User: The target is the putative transcriptional regulator PhnF from Pseudomonadota.

Target sequence: MMTARRSNTANSLTPEKRNGALMWQQIANTLGTEIRDRNFSATGKLPGESELAERFGVKRHTLRQAVAALQVQGLVRVEPGRGTFVQNDLLNYPLSRRTRYGDNLRAQGLQPGKQLLTAMEIPAPEHVAEQLKIQSGAAVLMIQTLDEADDQPIGLATSYYPAARFNGLLERLGDGSQISDILRHFGVADFVRAKSCITTQMPSEETARLLKQSVLRPLLCVENLDVDMNGVPVKYGETLFCGDRVQLAVTSGENS

Starting nanobody, numbered sequentially: QVQLVESGGGLVQAGGSLRLSCAASGRTRRFVLVGWFRQAQGKEREFVATIIWTIDSPYYTNSVKGRFTISRDDATNTVYLQMNSLKPEDTAIYYCAAAEFFLVIRPGDPDSYKYWGQGTQVTVSS

Predicted complex (target, then binder):
Amino acid sequence: MMTARRSNTANSLTPEKRNGALMWQQIANTLGTEIRDRNFSATGKLPGESELAERFGVKRHTLRQAVAALQVQGLVRVEPGRGTFVQNDLLNYPLSRRTRYGDNLRAQGLQPGKQLLTAMEIPAPEHVAEQLKIQSGAAVLMIQTLDEADDQPIGLATSYYPAARFNGLLERLGDGSQISDILRHFGVADFVRAKSCITTQMPSEETARLLKQSVLRPLLCVENLDVDMNGVPVKYGETLFCGDRVQLAVTSGENS
Amino acid sequence: QVQLVESGGGLVQAGGSLRLSCAASGRTRRFVLVGWFRQAQGKEREFVATIIWTIDSPYYTNSVKGRFTISRDDATNTVYLQMNSLKPEDTAIYYCAAAEFFLVIRPGDPDSYKYWGQGTQVTVSS
Repeated sequence: MMTARRSNTANSLTPEKRNGALMWQQIANTLGTEIRDRNFSATGKLPGESELAERFGVKRHTLRQAVAALQVQGLVRVEPGRGTFVQNDLLNYPLSRRTRYGDNLRAQGLQPGKQLLTAMEIPAPEHVAEQLKIQSGAAVLMIQTLDEADDQPIGLATSYYPAARFNGLLERLGDGSQISDILRHFGVADFVRAKSCITTQMPSEETARLLKQSVLRPLLCVENLDVDMNGVPVKYGETLFCGDRVQLAVTSGENS
Repeated sequence: QVQLVESGGGLVQAGGSLRLSCAASGRTRRFVLVGWFRQAQGKEREFVATIIWTIDSPYYTNSVKGRFTISRDDATNTVYLQMNSLKPEDTAIYYCAAAEFFLVIRPGDPDSYKYWGQGTQVTVSS
């Protein structure tokens, strides 16, 4: 025989009791699990505070503490007068021969951005020289950017260009100039991505700080080799994407 | 207001070891290179070793590869140069140097480095 519904009993859907100061933590953990399990995906929002407080058998201030904790964790966004929204939409990032980062983000209603972090000429690390098909230790131009969508970091990109071919590229970098425009100056009117390799890794403290994410959350690492229309390497790149904010997409049968 | 303070220099016999320290203070979060140069009596200042901060990669001049190791401790903003198998030709004043972002940076070029320490003498006797 089933017990009565929770409205009149202390032991129905009420979380396991502790001191009153800890009830909000158990509620936050329960809602966090339900968010990760996509239980609110149809509406994209939590039920209202009154409904949740009734569900958990708590006063509204205790529920507000739980929701505030979820907001600090980045799992929800509270919009006054509109409700509490689940924050778990992933940015779609297509991998193709001619990935158009800015246009793809704008098609998703997002404002693309890049912040130049470092630009220097260095001796090529061995793996970079192998990918670019240049002598070990030959000079490369290293450019590192923080890639953004709506001013939020989504990736840390490190790109390497053969210095012998692109001598003067670093001097031509300036506010608003696109690398593609600079490459056209060096006679590279078009280029394609010859391959992409995807792995995962955990961020260093510095990478996590730049990406504004926890060191405990993984990254998607994408290595790209770009070649000119004669198949000669132009750029080797490594991008570390926030795994919690970005999904990588490949469409079967794409040829361009 | 950036300051670099070297320590750990001294007199050592050939074959011995020293560890140099460079403590950085002030606005250090803008550094992209931190490294070491040296100047022997009557010679030009020459590159020894540096760390490329953003990829955590050390670079060395050829004459010290395998003998010297550069490392960093981010908690204390300190860069170390462990010098092993020292030779009389390693005798020099050793300078810590740091670079902030600049559009064209070359790790072995002293002109890429904005901040310099006072130097610490290393003397290797035969």

Expert: All structures and outcomes here come from computation, and none has been measured in an experiment.

User: What does V104Y do in the binder's CDR3, where valine rests against the target's E171?

Expert: Predicted binding is essentially unchanged, so the starting design remains the baseline. Tyrosine reaches the target's L170 and hydrogen-bonds to the backbone of E171, but these additions bring no clear benefit.

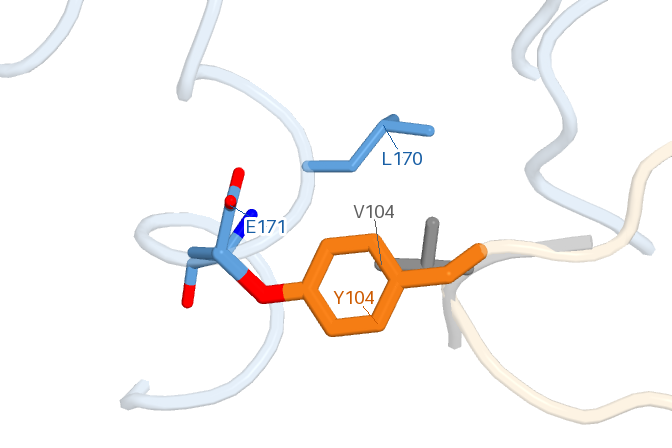
V104Y beside target L170 and E171, with the old side chain gray, the new one orange and target residues blue. Throughout, dashed lines are the polar contacts of just the one model drawn; the discussion ignores those that don't recur across predictions.

User: In CDR2, I52 lies against the target's M120 and I122. What about I52T?

Expert: This substitution is predicted to impair binding and is dropped. No reliable binding position emerges. Threonine is smaller and more polar, so it probably covers this hydrophobic patch poorly.

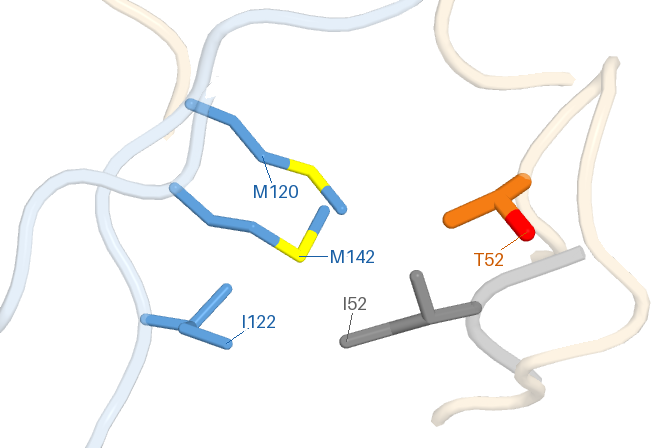
I52T with target M120, I122 and M142.

User: And Y59N? This CDR2 tyrosine sits on the target's P123 and hydrogen-bonds to its backbone.

Expert: It comes out behind in the prediction, so Y59 stays. The modelled complex is again too uncertain to interpret. Asparagine can form hydrogen bonds, but likely lacks the reach and broad surface needed against the proline.

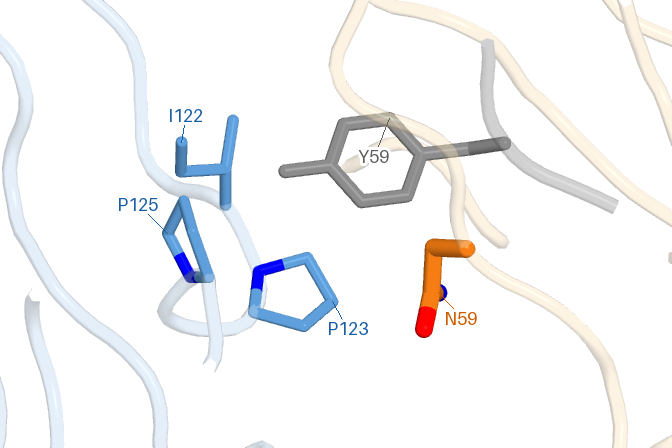
Y59N with target I122, P123 and P125.

User: The next candidate combines F101Y and I105Y in CDR3. F101 touches target L116, T118 and A119, while I105 contacts M120 and pairs backbones with E121.

Expert: Together they are predicted to improve binding and become the baseline. Y101 only grazes L117, while Y105 keeps the old contacts and adds a backbone hydrogen bond to A119. The binder's R29 leaves the like-charged target R209, and its R30 forms a salt bridge with E206. Better strand pairing and less repulsion may help, though neither substitution can be credited alone.

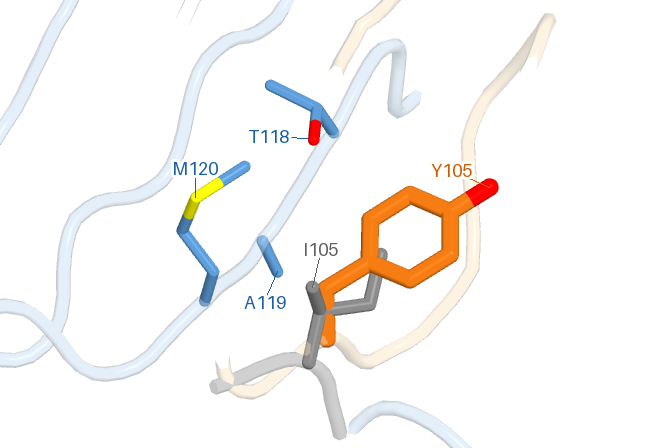
I105Y with target T118, A119 and M120.

User: What happens with R30G in CDR1, given that arginine's salt bridge to target E206?

Expert: The candidate comes out ahead in the prediction and is carried forward. Glycine scarcely meets E206, but the binder's Y101 now hydrogen-bonds to it. Binder T54 also gains a hydrogen bond to target Q144, and I55 settles against M142. Removing the long side chain may let these residues seat better, outweighing the salt bridge.

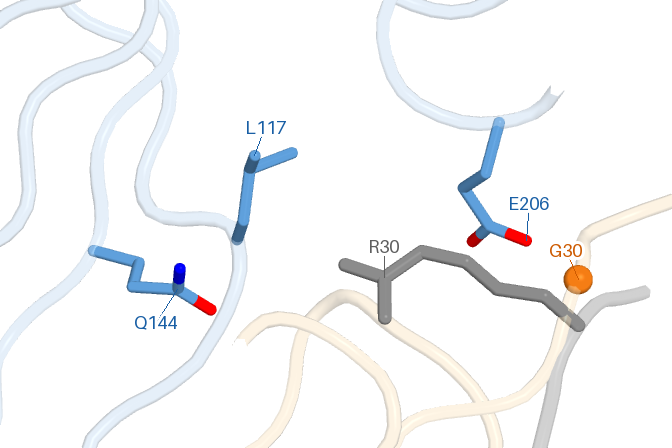
R30G with target L117, Q144 and E206.

User: How does F102G fare? This CDR3 phenylalanine lies against target Q115 and L117 and pairs backbones with L117.

Expert: It is predicted to improve binding, giving a new baseline. G102 keeps the L117 bond and adds one from its backbone to T118. Binder V104 takes over backbone pairing with target A119 from Y105, and W53 reaches E206. Glycine's flexibility plausibly lets the loop fit the target strand more closely.

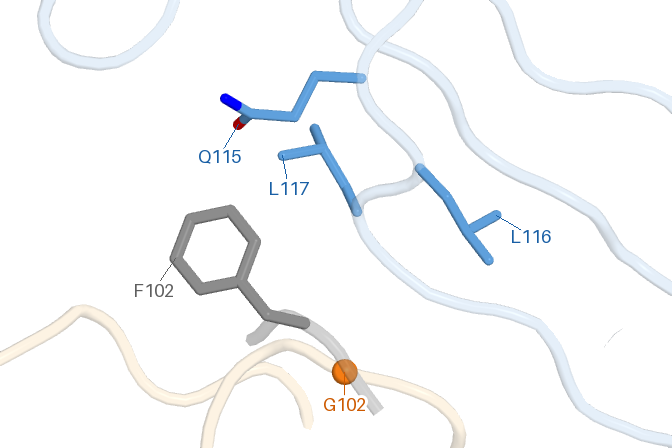
F102G with target Q115, L116 and L117.

User: V104 now pairs with the backbone of target A119 and touches M120. What does V104R do?

Expert: The prediction is about level, and the baseline stands. Arginine keeps the backbone bond but rests against E171 instead of M120. Since tyrosine was also tolerated earlier, the side chain here seems to have some freedom.

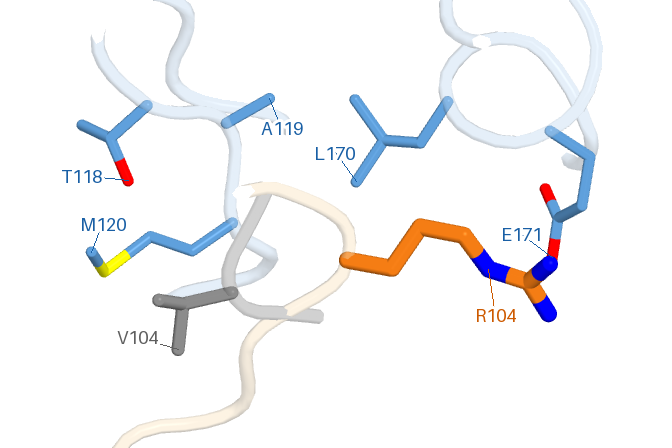
V104R with target T118, A119, M120, L170 and E171.

User: What about T54W with L103R? In CDR2, T54 hydrogen-bonds to target Q144, and in CDR3, L103 touches A119.

Expert: The pair is predicted to impair binding and is set aside. Tryptophan lies against Q144 and L156 without the hydrogen bond, while arginine only brushes the target strand. The binder shifts, and its W53 and Y101 lose E206. Either added bulk or added charge could be responsible.

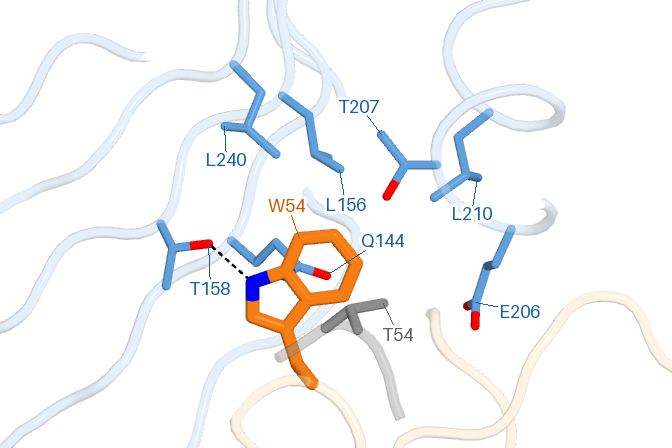
T54W with target Q144, L156, T158, E206, T207, L210 and L240.

User: Another candidate has L33F, Y59W and Y105R. L33 in CDR1 touches target M120, Y59 covers I122 and P123, and Y105 contacts L170 and E171 while pairing backbones with E121.

Expert: It comes out far behind in the prediction, so none is kept. F33 and W59 retain their predecessors' partners. R105 bonds to the backbones of A119 and E121 but loses L170 and E171. Losing aromatic contact with that helix may matter, though crowding by the larger rings could contribute too.

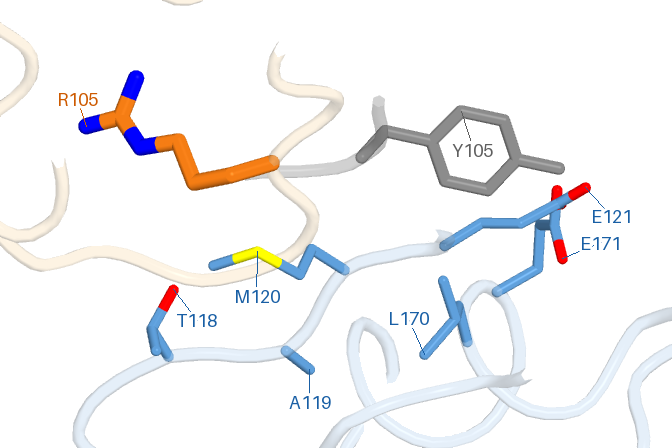
Y105R with target T118, A119, M120, E121, L170 and E171.

User: And L33I, Y59V and Y101N? L33 and Y59 sit as before, while Y101 contacts target L117, E206 and L210 and hydrogen-bonds to E206.

Expert: These substitutions are predicted to impair binding, leaving the baseline in place. I33 still meets M120, but V59 loses I122, and N101 retains only a faint contact with L117. The shorter side chains probably cannot span what the tyrosines covered, although their separate effects are unknown.

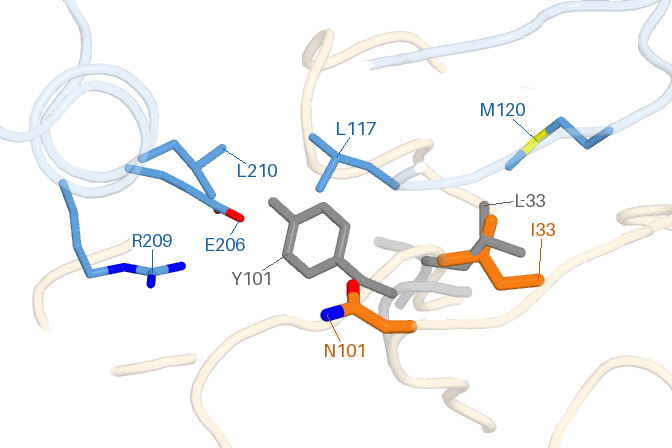
Y101N and L33I with target L117, M120, E206, R209 and L210.

User: How about S57E, V104I and G108D? S57 in CDR2 and G108 in CDR3 have no lasting target contact, while V104 still meets A119 and M120.

Expert: This combination comes out ahead in the prediction and becomes the baseline. E57 reaches the target's P125 loop, I104 keeps valine's contacts, and D108 has no stable partner. Binder L103 also gains target L173, and Y105 regains its backbone bond to A119. The wider contact may explain the gain, which belongs to the group as a whole.

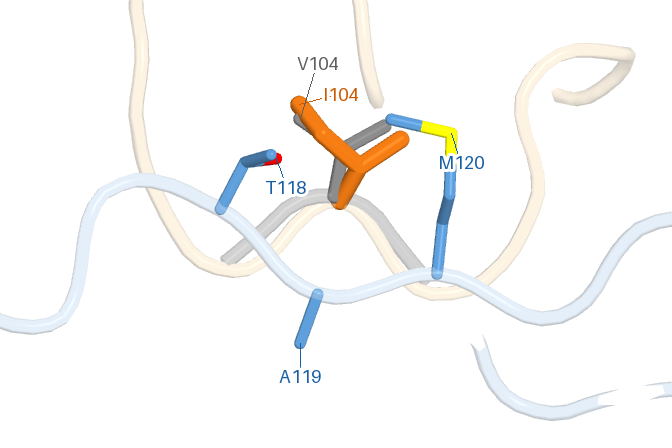
V104I with target T118, A119 and M120.

User: What do L33M and V34T do in CDR1? L33 touches target M120, and V34 makes no consistent contact.

Expert: Predicted binding hardly moves, and neither is adopted. M33 only skims M120, and T34 stays out of contact. Binder D74 gains a hydrogen bond to the backbone of target E205, while R106 loses its salt bridge to E121, so gains and losses may cancel.

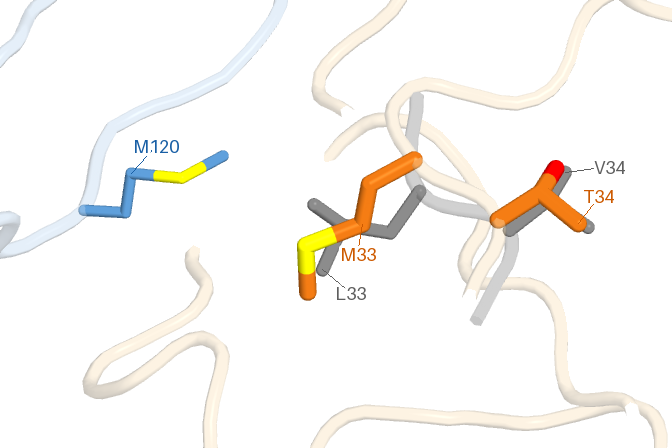
L33M and V34T with target M120.

User: And W53F with P58T in CDR2? W53 leans on target E206, while P58 has no regular partner.

Expert: The pair is predicted to improve binding and is carried forward. Neither new residue holds a steady target contact, and the binder loses L33's contact with M120 and I52's with I122. The contacts do not explain this gain.

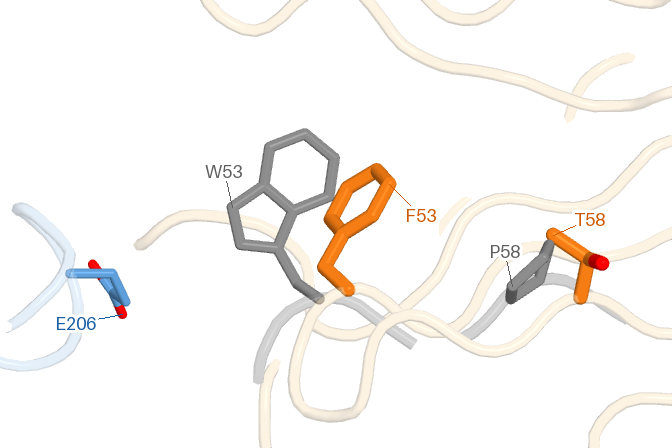
W53F and P58T with target E206.

User: What about I55Y in CDR2, where isoleucine rests on target M142?

Expert: It is predicted to impair binding severely, so I55 stays. Tyrosine hydrogen-bonds to target T158 and E238 but leaves M142, and binder I52 loses M120. The larger ring probably disrupts a snug hydrophobic fit, and its new bonds do not compensate.

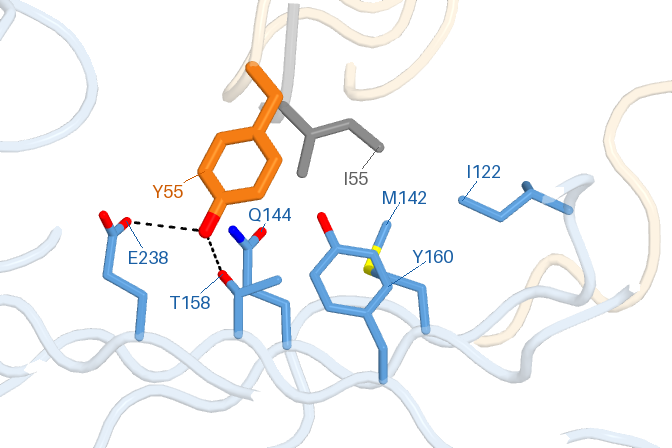
I55Y with target I122, M142, Q144, T158, Y160 and E238.

User: Which design is best overall?

Expert: The design carrying R30G, W53F, S57E, P58T, F101Y, F102G, V104I, I105Y and G108D comes out far ahead of the start in the prediction, with a confidently modelled interface.

Final sequence: QVQLVESGGGLVQAGGSLRLSCAASGRTRGFVLVGWFRQAQGKEREFVATIIFTIDETYYTNSVKGRFTISRDDATNTVYLQMNSLKPEDTAIYYCAAAEYGLIYRPDDPDSYKYWGQGTQVTVSS

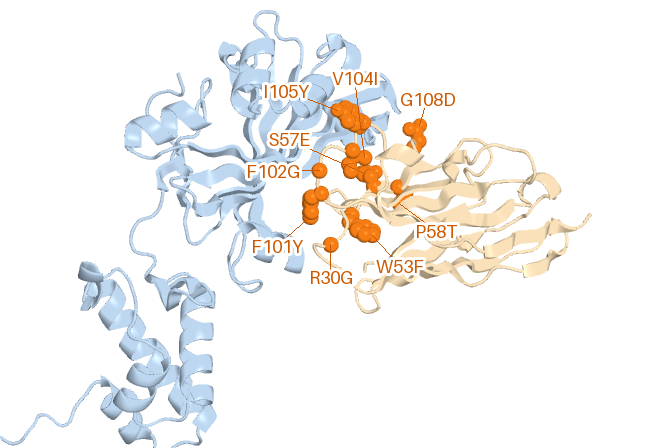
The final complex, with the target pale blue, the binder pale orange and side chains that differ from the start as orange spheres.

User: What does this target want from a binder?

Expert: The predictions favor a CDR3 that pairs with the target strand from L117 to E121 through the backbones of binder positions 102, 104 and 105. Glycine suits 102, while 104 tolerates varied side chains. Around this pairing, the best design places Y101 at target E206, L103 at L173, Y105 at L170 and R106 in a salt bridge with E121.

In CDR2, they favor aliphatic I52 and I55 against target M120 and M142, and tyrosine at 59 over I122 and P123. A small polar T54 bonds to Q144. In CDR1, glycine is preferred over arginine at 30.

They disfavor threonine at 52, asparagine at 59 and tyrosine at 55. Combinations that replace Y101 or Y105, or pair a bulky 54 with a charged 103, also fare poorly. Extra hydrogen bonds or salt bridges appear to be worthwhile only when they preserve the hydrophobic fit and strand pairing.